Editing a helical minibinder against a flavodoxin domain

The target was a flavodoxin domain-containing protein from Eubacteriales. Its site was a largely hydrophobic helical stretch, together with a neighboring strand and loop.

Target sequence: MKTTVIYKSKTGFTKKYAEWIAEEIECDISNFEDFSQSSISDYDFVIYGSRIHAGKVDGLKKVKALFADNINTKLVVFATGATPSAAEDVINTIWQASFSEEELNVIPHFYMQSGLNYSKMGVGDYLIMKALAKMLSSKKDKNSEEAGCEQAIGSSYDISSREYIAPLIQFIQKQALNK

Starting binder sequence: ETRREAEIRVNRLQIRFLKKMLRNLEEGREDRPESEDEQNVLSLFRGFSAAQLREAIAIFEEMLREAQ

The two are predicted to dock like this:
Amino acid sequence: MKTTVIYKSKTGFTKKYAEWIAEEIECDISNFEDFSQSSISDYDFVIYGSRIHAGKVDGLKKVKALFADNINTKLVVFATGATPSAAEDVINTIWQASFSEEELNVIPHFYMQSGLNYSKMGVGDYLIMKALAKMLSSKKDKNSEEAGCEQAIGSSYDISSREYIAPLIQFIQKQALNK
Amino acid sequence: ETRREAEIRVNRLQIRFLKKMLRNLEEGREDRPESEDEQNVLSLFRGFSAAQLREAIAIFEEMLREAQ
């Protein structure tokens, strides 16, 4: 069974997860910008990883288009973001915004909590996050969740963990046993 | 362009679009973003009330003043 990992990463979190996955599976890895559509048929699985941006998996629409005429290669998606993994409703909303109902049932998808890196964040995203932090800090009657959020988004942090790749790895390994 | 210069330029773009969003909300018109930067602002601030948009504009304007 032949697998590859392709990633789209601006702040480095998605790249780190892609590297951990490729090491564990012992498979090819490349940046999405360097990946050729003509290479898709060389693989049984293509794992695409990207960040959550504007409530969706970044770049997913273009990736799905690459598979429009390919019936033999399967797409697997992972997404990285600052959202706590326990916030299942928020994460499910992201999936519903990223996939059609049919795609949700067919395309395996996995969430991997990461963090914020203001120093590598694009200018527009940085300004938005800074403004949101200021808006939250000026809110007088914050509940404990809002106060925790204000503290969490006030600075850069990385809580990425190799353990978060385990569900994806187990999925791939189960597919290899069935082949 | 330096990072600081880019921040000022993009901050001004964001303020302009938020003000368009406020005018459109008050006049019952739809928002029509023309760039990725404008789309990102819309995605986050969609559904804000006029009061909330005014608060957001004030904060972005404060940030612009601090950068200048």

The binder had 68 residues in three helices. Its first helix lay against the target's Val123 and Leu127, its second against Ile128, and its third along Ala131, Lys134 and Met135. Every structure and binding outcome here was computed, with none measured by experiment. Each variant was built on the best design so far, called the reference, and compared with it.

The first variant changed arginine 3 to phenylalanine and asparagine 40 to methionine. In the first helix, Arg3 had hydrogen-bonded to the backbone of the target's Met121 and packed against Val123. In the second, Asn40 had grazed the target's His53, Ala54, Asp125 and Ile128. The variant ranked worse, and its placement on the target was uncertain. Losing polar groups may have mattered, but there were no reliable contacts to tell.

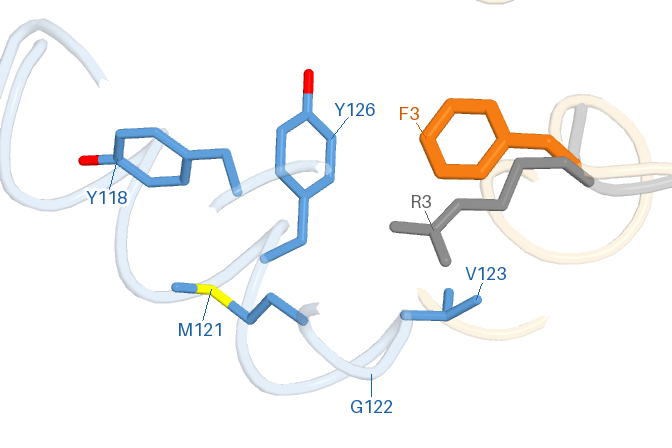
Arginine 3 to phenylalanine, laid onto the earlier pose near target Met121 and Val123, with the old side chain gray, the new one orange and target residues blue. Throughout, dashed lines are the polar contacts of just the one model drawn; only those that persist from model to model count as bonds in the text.

Next came glutamate 62 to glutamine and methionine 63 to isoleucine, in the third helix. Glu62 had brushed the target's Lys134, while Met63 had rested on Leu127, Lys130, Ala131 and Lys134. Predicted binding was about the same, and the reference stayed. The shorter isoleucine kept those contacts except Leu127, which suggested some tolerance at this end of the helix.

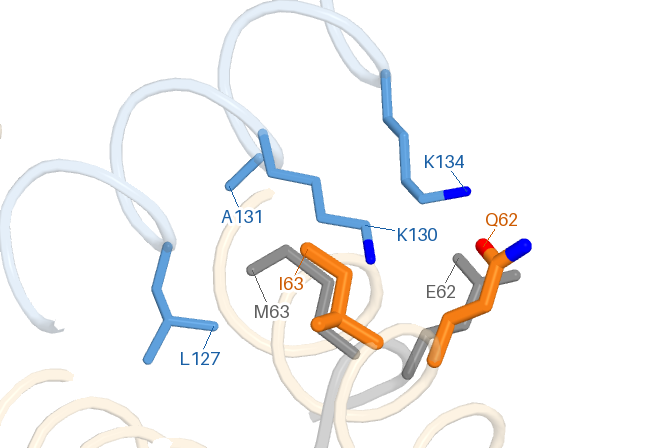
Glutamate 62 to glutamine and methionine 63 to isoleucine, beside target Leu127, Lys130, Ala131 and Lys134.

Leucine 44 to histidine altered a second-helix residue that had packed against the target's Ile128. This was a better predicted binder and became the reference. Histidine still lay on Ile128, while the binder's Gln14 shifted its packing from Leu127 to Gly124 and Ile128, and Arg3 lost its backbone hydrogen bond. A flat, partly polar ring may have suited this spot, though the contacts did not clearly explain the gain.

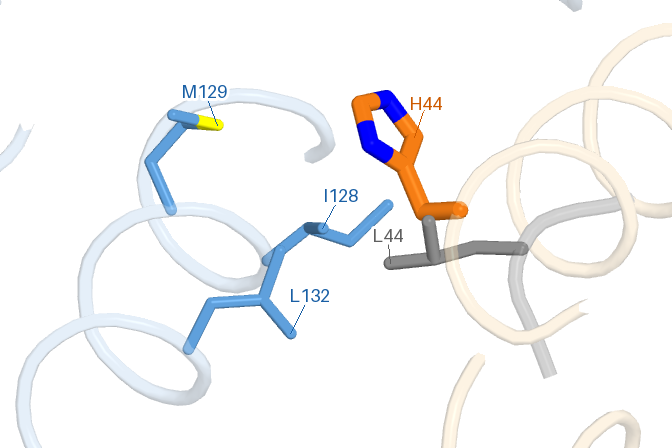
Leucine 44 to histidine, with target Ile128, Met129 and Leu132.

Another variant paired glutamine 14 to methionine with methionine 63 to leucine. Gln14 had hydrogen-bonded to the backbone of the target's Gly124 and touched Ile128, and Met63 had met Lys130, Ala131 and Lys134. The pair was predicted to bind more weakly and was dropped. Methionine 14 kept the packing but could not supply the hydrogen bond, and leucine 63 reached only Lys130. Either loss could have been responsible.

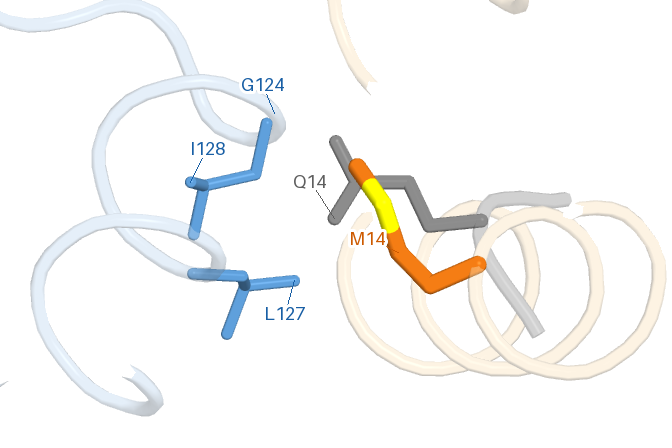
Glutamine 14 to methionine, near target Gly124, Leu127 and Ile128.

In the first helix, arginine 3 to glutamine came with asparagine 11 to histidine. The old residues had leaned on the target's Val123 and Leu127, respectively. The ranking hardly moved, so neither edit was kept. Glutamine 3 made no lasting contact and histidine 11 stayed on Leu127, hinting that the arginine's packing was dispensable.

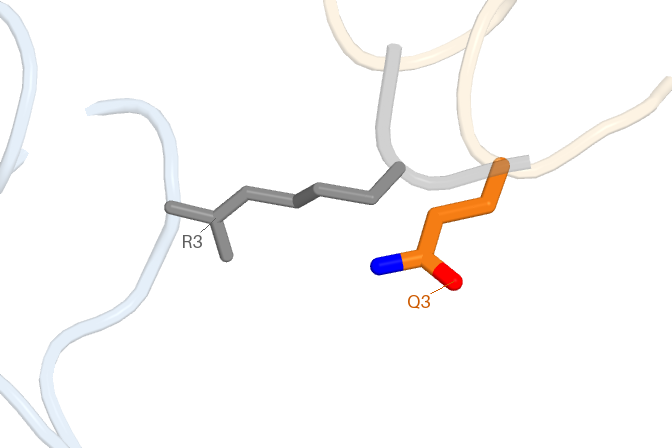
Arginine 3 to glutamine, with the old binder laid onto the new pose and no target residue near enough to draw.

Glutamine 52 to glutamate and glutamate 55 to glutamine moved a negative charge along the third helix. Gln52 had only skimmed the target's Met135, and Glu55 had packed against it. This variant was expected to be a stronger binder, and both edits entered the reference. Gln55 kept Met135 and hydrogen-bonded to the target's Ser138, while the binder's His44 reached Leu132. A neutral amide may have sat more comfortably than a charge beside methionine, but the two edits could not be separated.

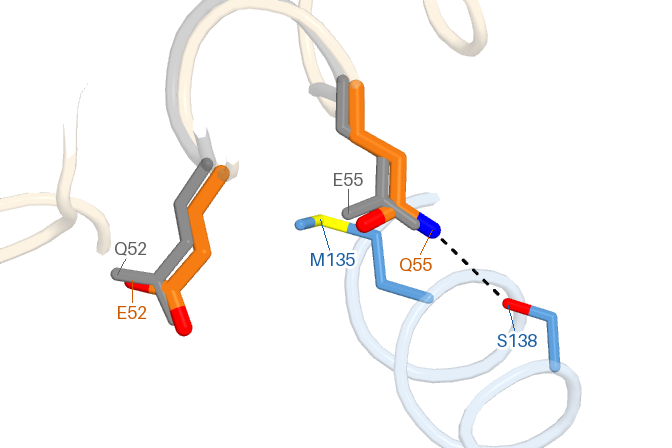
Glutamine 52 to glutamate and glutamate 55 to glutamine, by target Met135 and Ser138.

Phenylalanine 60 to leucine was then tried alone. This third-helix ring had spanned the target's Leu127, Ile128 and Ala131. The result was a poorer predicted binder, and phenylalanine stayed. Leucine touched only Ala131, so it was probably too small to cover this hydrophobic patch.

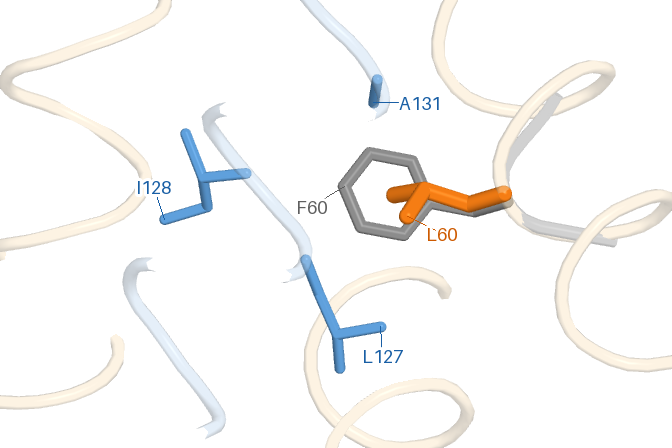
Phenylalanine 60 to leucine, facing target Leu127, Ile128 and Ala131.

In the second helix, valine 41 to glutamate accompanied phenylalanine 45 to leucine. Val41 had grazed the target's Ile128, and Phe45 had packed against Ile128 and Leu132. The variant ranked far worse and was discarded. Leucine made only faint contact with either, and the glutamate lay near Gly124 and Ile128. Thinner packing and a charge beside a greasy surface were both plausible causes.

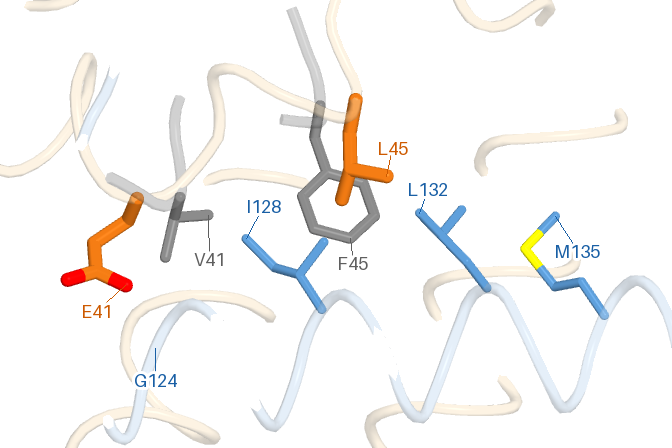
Valine 41 to glutamate and phenylalanine 45 to leucine, with target Gly124, Ile128, Leu132 and Met135.

Alanine 6 to leucine, in the first helix, was combined with glutamine 55 to glutamate. Ala6 had lightly touched the target's Val123, while Gln55 had engaged Met135 and Ser138. These edits were predicted to weaken binding and were not kept. Leucine packed against Val123, but glutamate 55 lacked the hydrogen bond to Ser138. That fitted a preference for the amide, although the leucine might also have cost something.

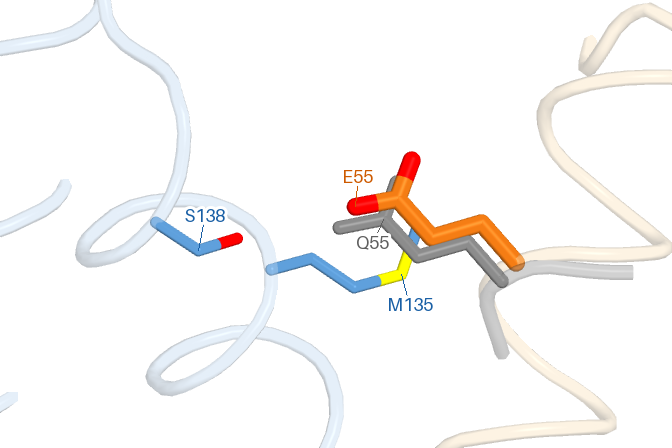
Glutamine 55 to glutamate, next to target Met135 and Ser138.

Then came valine 10 to lysine and asparagine 40 to valine. In the first helix, Val10 had rested on the target's Val123 and Leu127. Asn40 by now packed against the target's His53 and Ala54 and hydrogen-bonded to Asp125 and the Ala54 backbone. This was a far poorer predicted binder, and the reference held. Lysine traded Leu127 for Gly124, and valine 40 kept the packing without the hydrogen bonds. Their loss was a likely cause, though the new charge could have contributed.

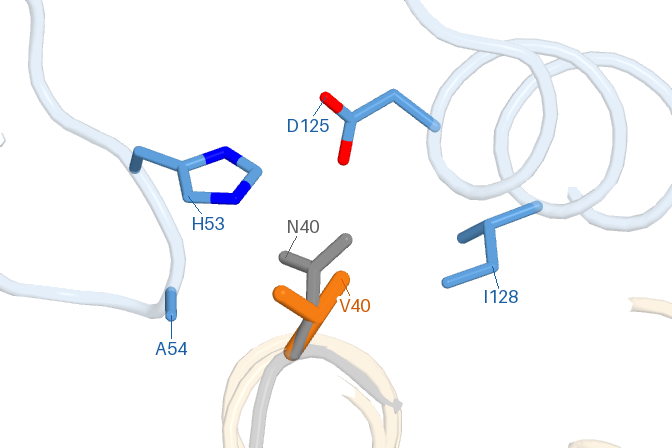
Asparagine 40 to valine, among target His53, Ala54, Asp125 and Ile128.

Glutamate 52 to isoleucine changed a residue at the fringe of the target's Met135. It ranked worse, so glutamate remained. Isoleucine came no closer to real packing, while the binder's His44 lost Leu132 and its Phe48 lost Leu132 and Met135. The effect seemed indirect, perhaps because a beta-branched residue disturbed the helix and the loop before it.

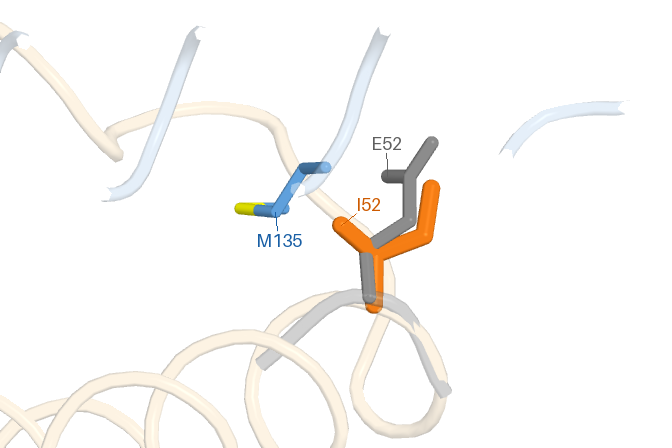
Glutamate 52 to isoleucine, near target Met135.

Glutamine 39 to arginine and phenylalanine 45 to glutamate both fell in the second helix. Gln39 had brushed the target's Ala54, and Phe45 had covered Ile128 and Leu132. The variant was predicted to bind far more weakly, with no dependable pose, and was set aside. Putting a charge against hydrophobic side chains is usually costly, so position 45 was the likelier culprit, though it was not tested alone.

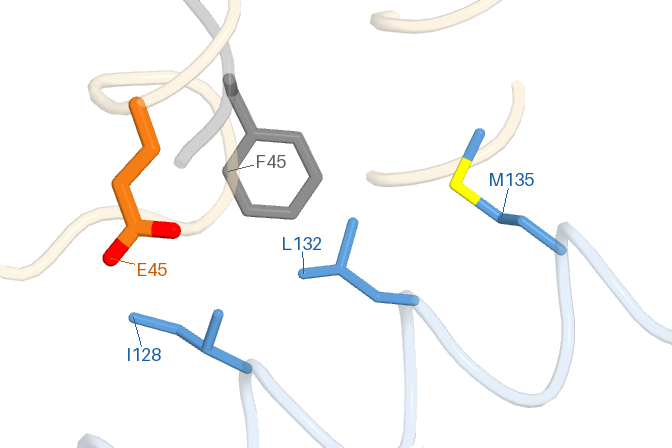
Phenylalanine 45 to glutamate, laid onto the earlier pose by target Ile128, Leu132 and Met135.

The next pair was alanine 6 to threonine and glutamate 36 to glutamine. Ala6 had skimmed the target's Val123. Glu36, in the second helix, had hydrogen-bonded to the target's His53 while lying near the similarly charged Asp58. The pair was expected to be a weaker binder and was dropped. Threonine packed against Val123, and glutamine only grazed His53 and Ala54. The hydrogen bond may have been worth more than relief from repulsion, or position 6 may have disliked extra bulk.

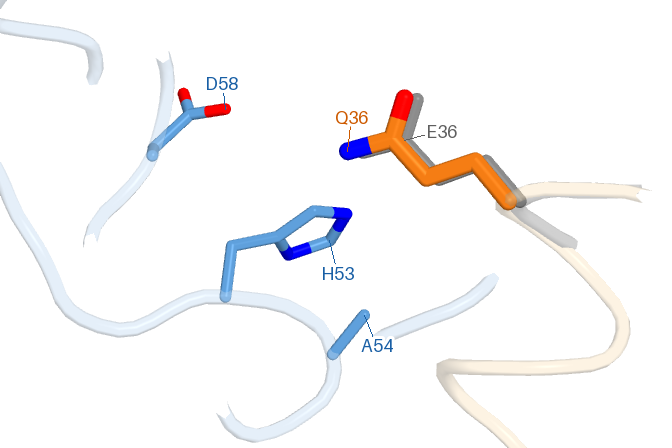
Glutamate 36 to glutamine, with target His53, Ala54 and Asp58.

Phenylalanine 48 to tyrosine added a hydroxyl to a loop residue that had lain across the target's Leu132 and Met135. It ranked about level, and the reference was unchanged. Tyrosine held Met135 but not Leu132, so either ring appeared adequate here.

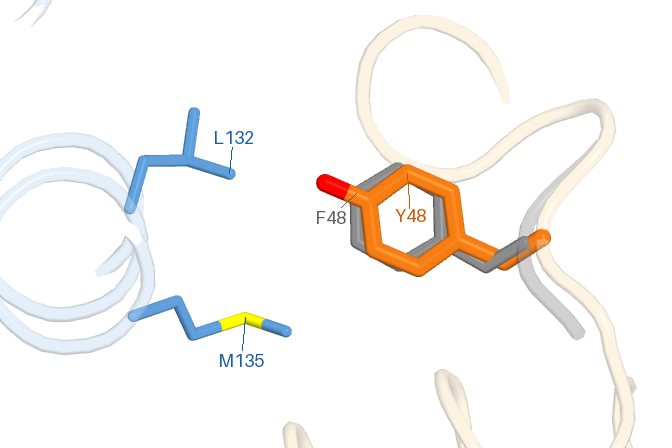
Phenylalanine 48 to tyrosine, beside target Leu132 and Met135.

Valine 41 to phenylalanine and histidine 44 to tryptophan enlarged two second-helix residues. Val41 had lightly touched the target's Ile128, and His44 had packed against Ile128 and Leu132. The variant ranked far worse and was abandoned. Both new rings packed against the target, with tryptophan also reaching Ala54, but the binder's Asn40 lost its packing on His53 and its bond to the Ala54 backbone. The added bulk probably crowded out those interactions.

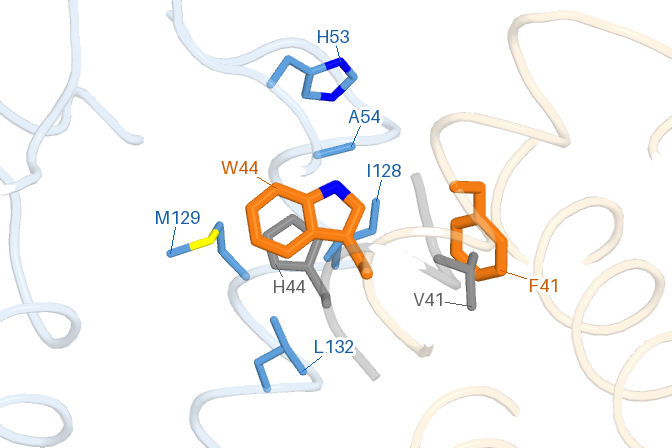
Valine 41 to phenylalanine and histidine 44 to tryptophan, with target His53, Ala54, Ile128 and Leu132.

Back in the first helix came valine 10 to glutamine and asparagine 11 to alanine. Both old residues had touched the target's Leu127, and Val10 had also met Val123. This variant was predicted to bind more tightly and became the reference. Gln10 packed against Val123 and Gly124, Ala11 scarcely reached Leu127, and the binder's Ala6 settled onto Val123. Both new residues favor helices more than the old ones, which may have helped. Lysine 10 had made the same contacts as Gln10, so those alone did not explain the outcome.

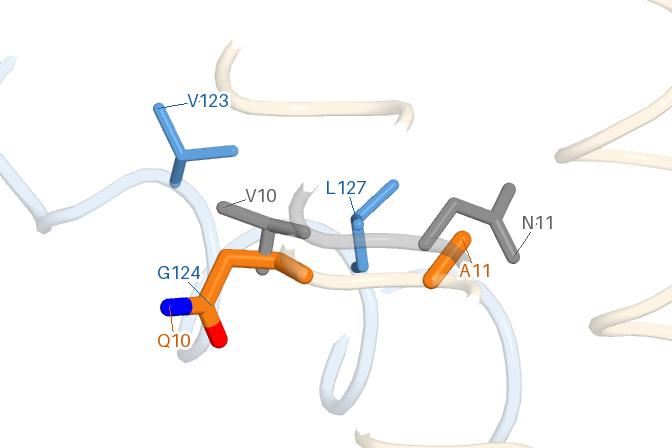
Valine 10 to glutamine and asparagine 11 to alanine, against target Val123, Gly124 and Leu127.

Two loop edits followed, glutamate 30 to proline and, again, phenylalanine 48 to tyrosine. Glu30 had made no lasting target contact, while Phe48 had met the target's Leu132 and Met135. Predicted binding was essentially unchanged, and neither was adopted. Proline stayed off the interface, and tyrosine once more kept only Met135, consistent with a tolerant position.

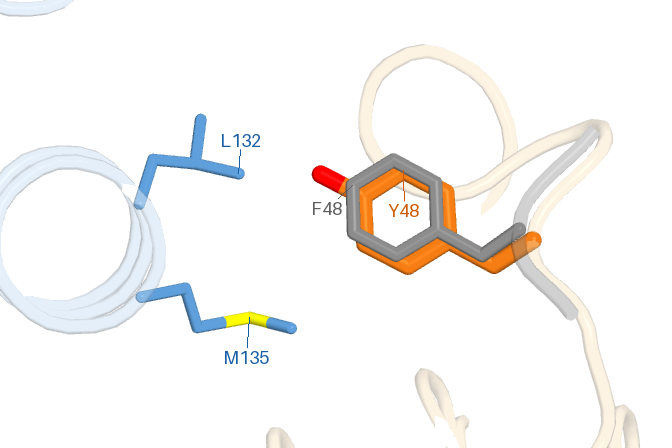
Phenylalanine 48 to tyrosine, with target Leu132 and Met135.

Glutamate 7 to isoleucine was paired with arginine 12 to lysine, both in the first helix. Glu7 had packed against the target's Val123, and Arg12 had no regular partner on the target. The result was a poorer predicted binder, and the reference stood. Isoleucine added Leu127 and lysine stayed clear, but the binder's Arg3 left Val123 and its Glu36 lost the bond to His53. A small shift in the pose may have outweighed the extra packing.

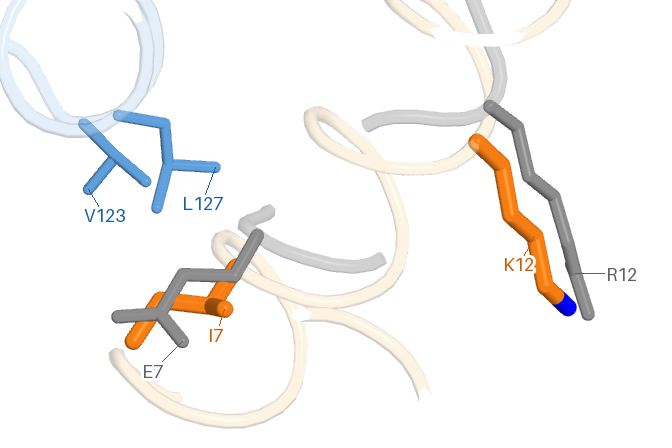
Glutamate 7 to isoleucine and arginine 12 to lysine, near target Val123 and Leu127.

The best design therefore carried valine 10 to glutamine, asparagine 11 to alanine, leucine 44 to histidine, glutamine 52 to glutamate and glutamate 55 to glutamine. It ranked far better than the start, and its interface was predicted with confidence.

Final binder sequence: ETRREAEIRQARLQIRFLKKMLRNLEEGREDRPESEDEQNVLSHFRGFSAAELRQAIAIFEEMLREAQ

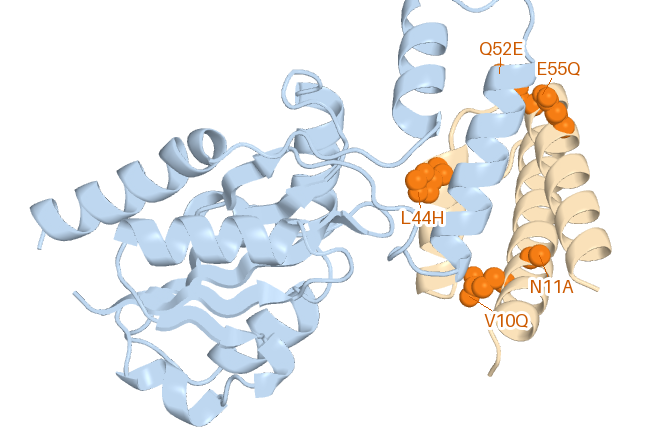
The whole final complex, with the target pale blue, the binder pale orange and side chains that differ from the start as orange spheres.

For this target, the predictions favored aromatic rings over the hydrophobic helix: phenylalanine at binder position 60 for Leu127, Ile128 and Ala131, phenylalanine at 45 and histidine at 44 for Ile128 and Leu132, and either phenylalanine or tyrosine at 48 for Met135. The binder's Ala56 and Ile59 also packed there but were never varied.

Around that core, the predictions favored hydrogen-bonding side chains on the binder: Gln14 for the target's Gly124 backbone, Glu36 for His53, Asn40 for His53, Ala54 and Asp125, and Gln55 for Ser138. They also favored Gln10 together with Ala11, and glutamate over isoleucine at 52. Much of this evidence came from paired edits, so the individual preferences remained inferences.

The changes to avoid, by these predictions, were shrinking the rings at binder positions 45 and 60, placing negative charge at 41 or 45, crowding 41 and 44 with large rings, and trading the polar anchors for hydrophobic residues. Extra packing did not by itself make a better predicted binder, and it repeatedly came with the loss of a hydrogen bond elsewhere.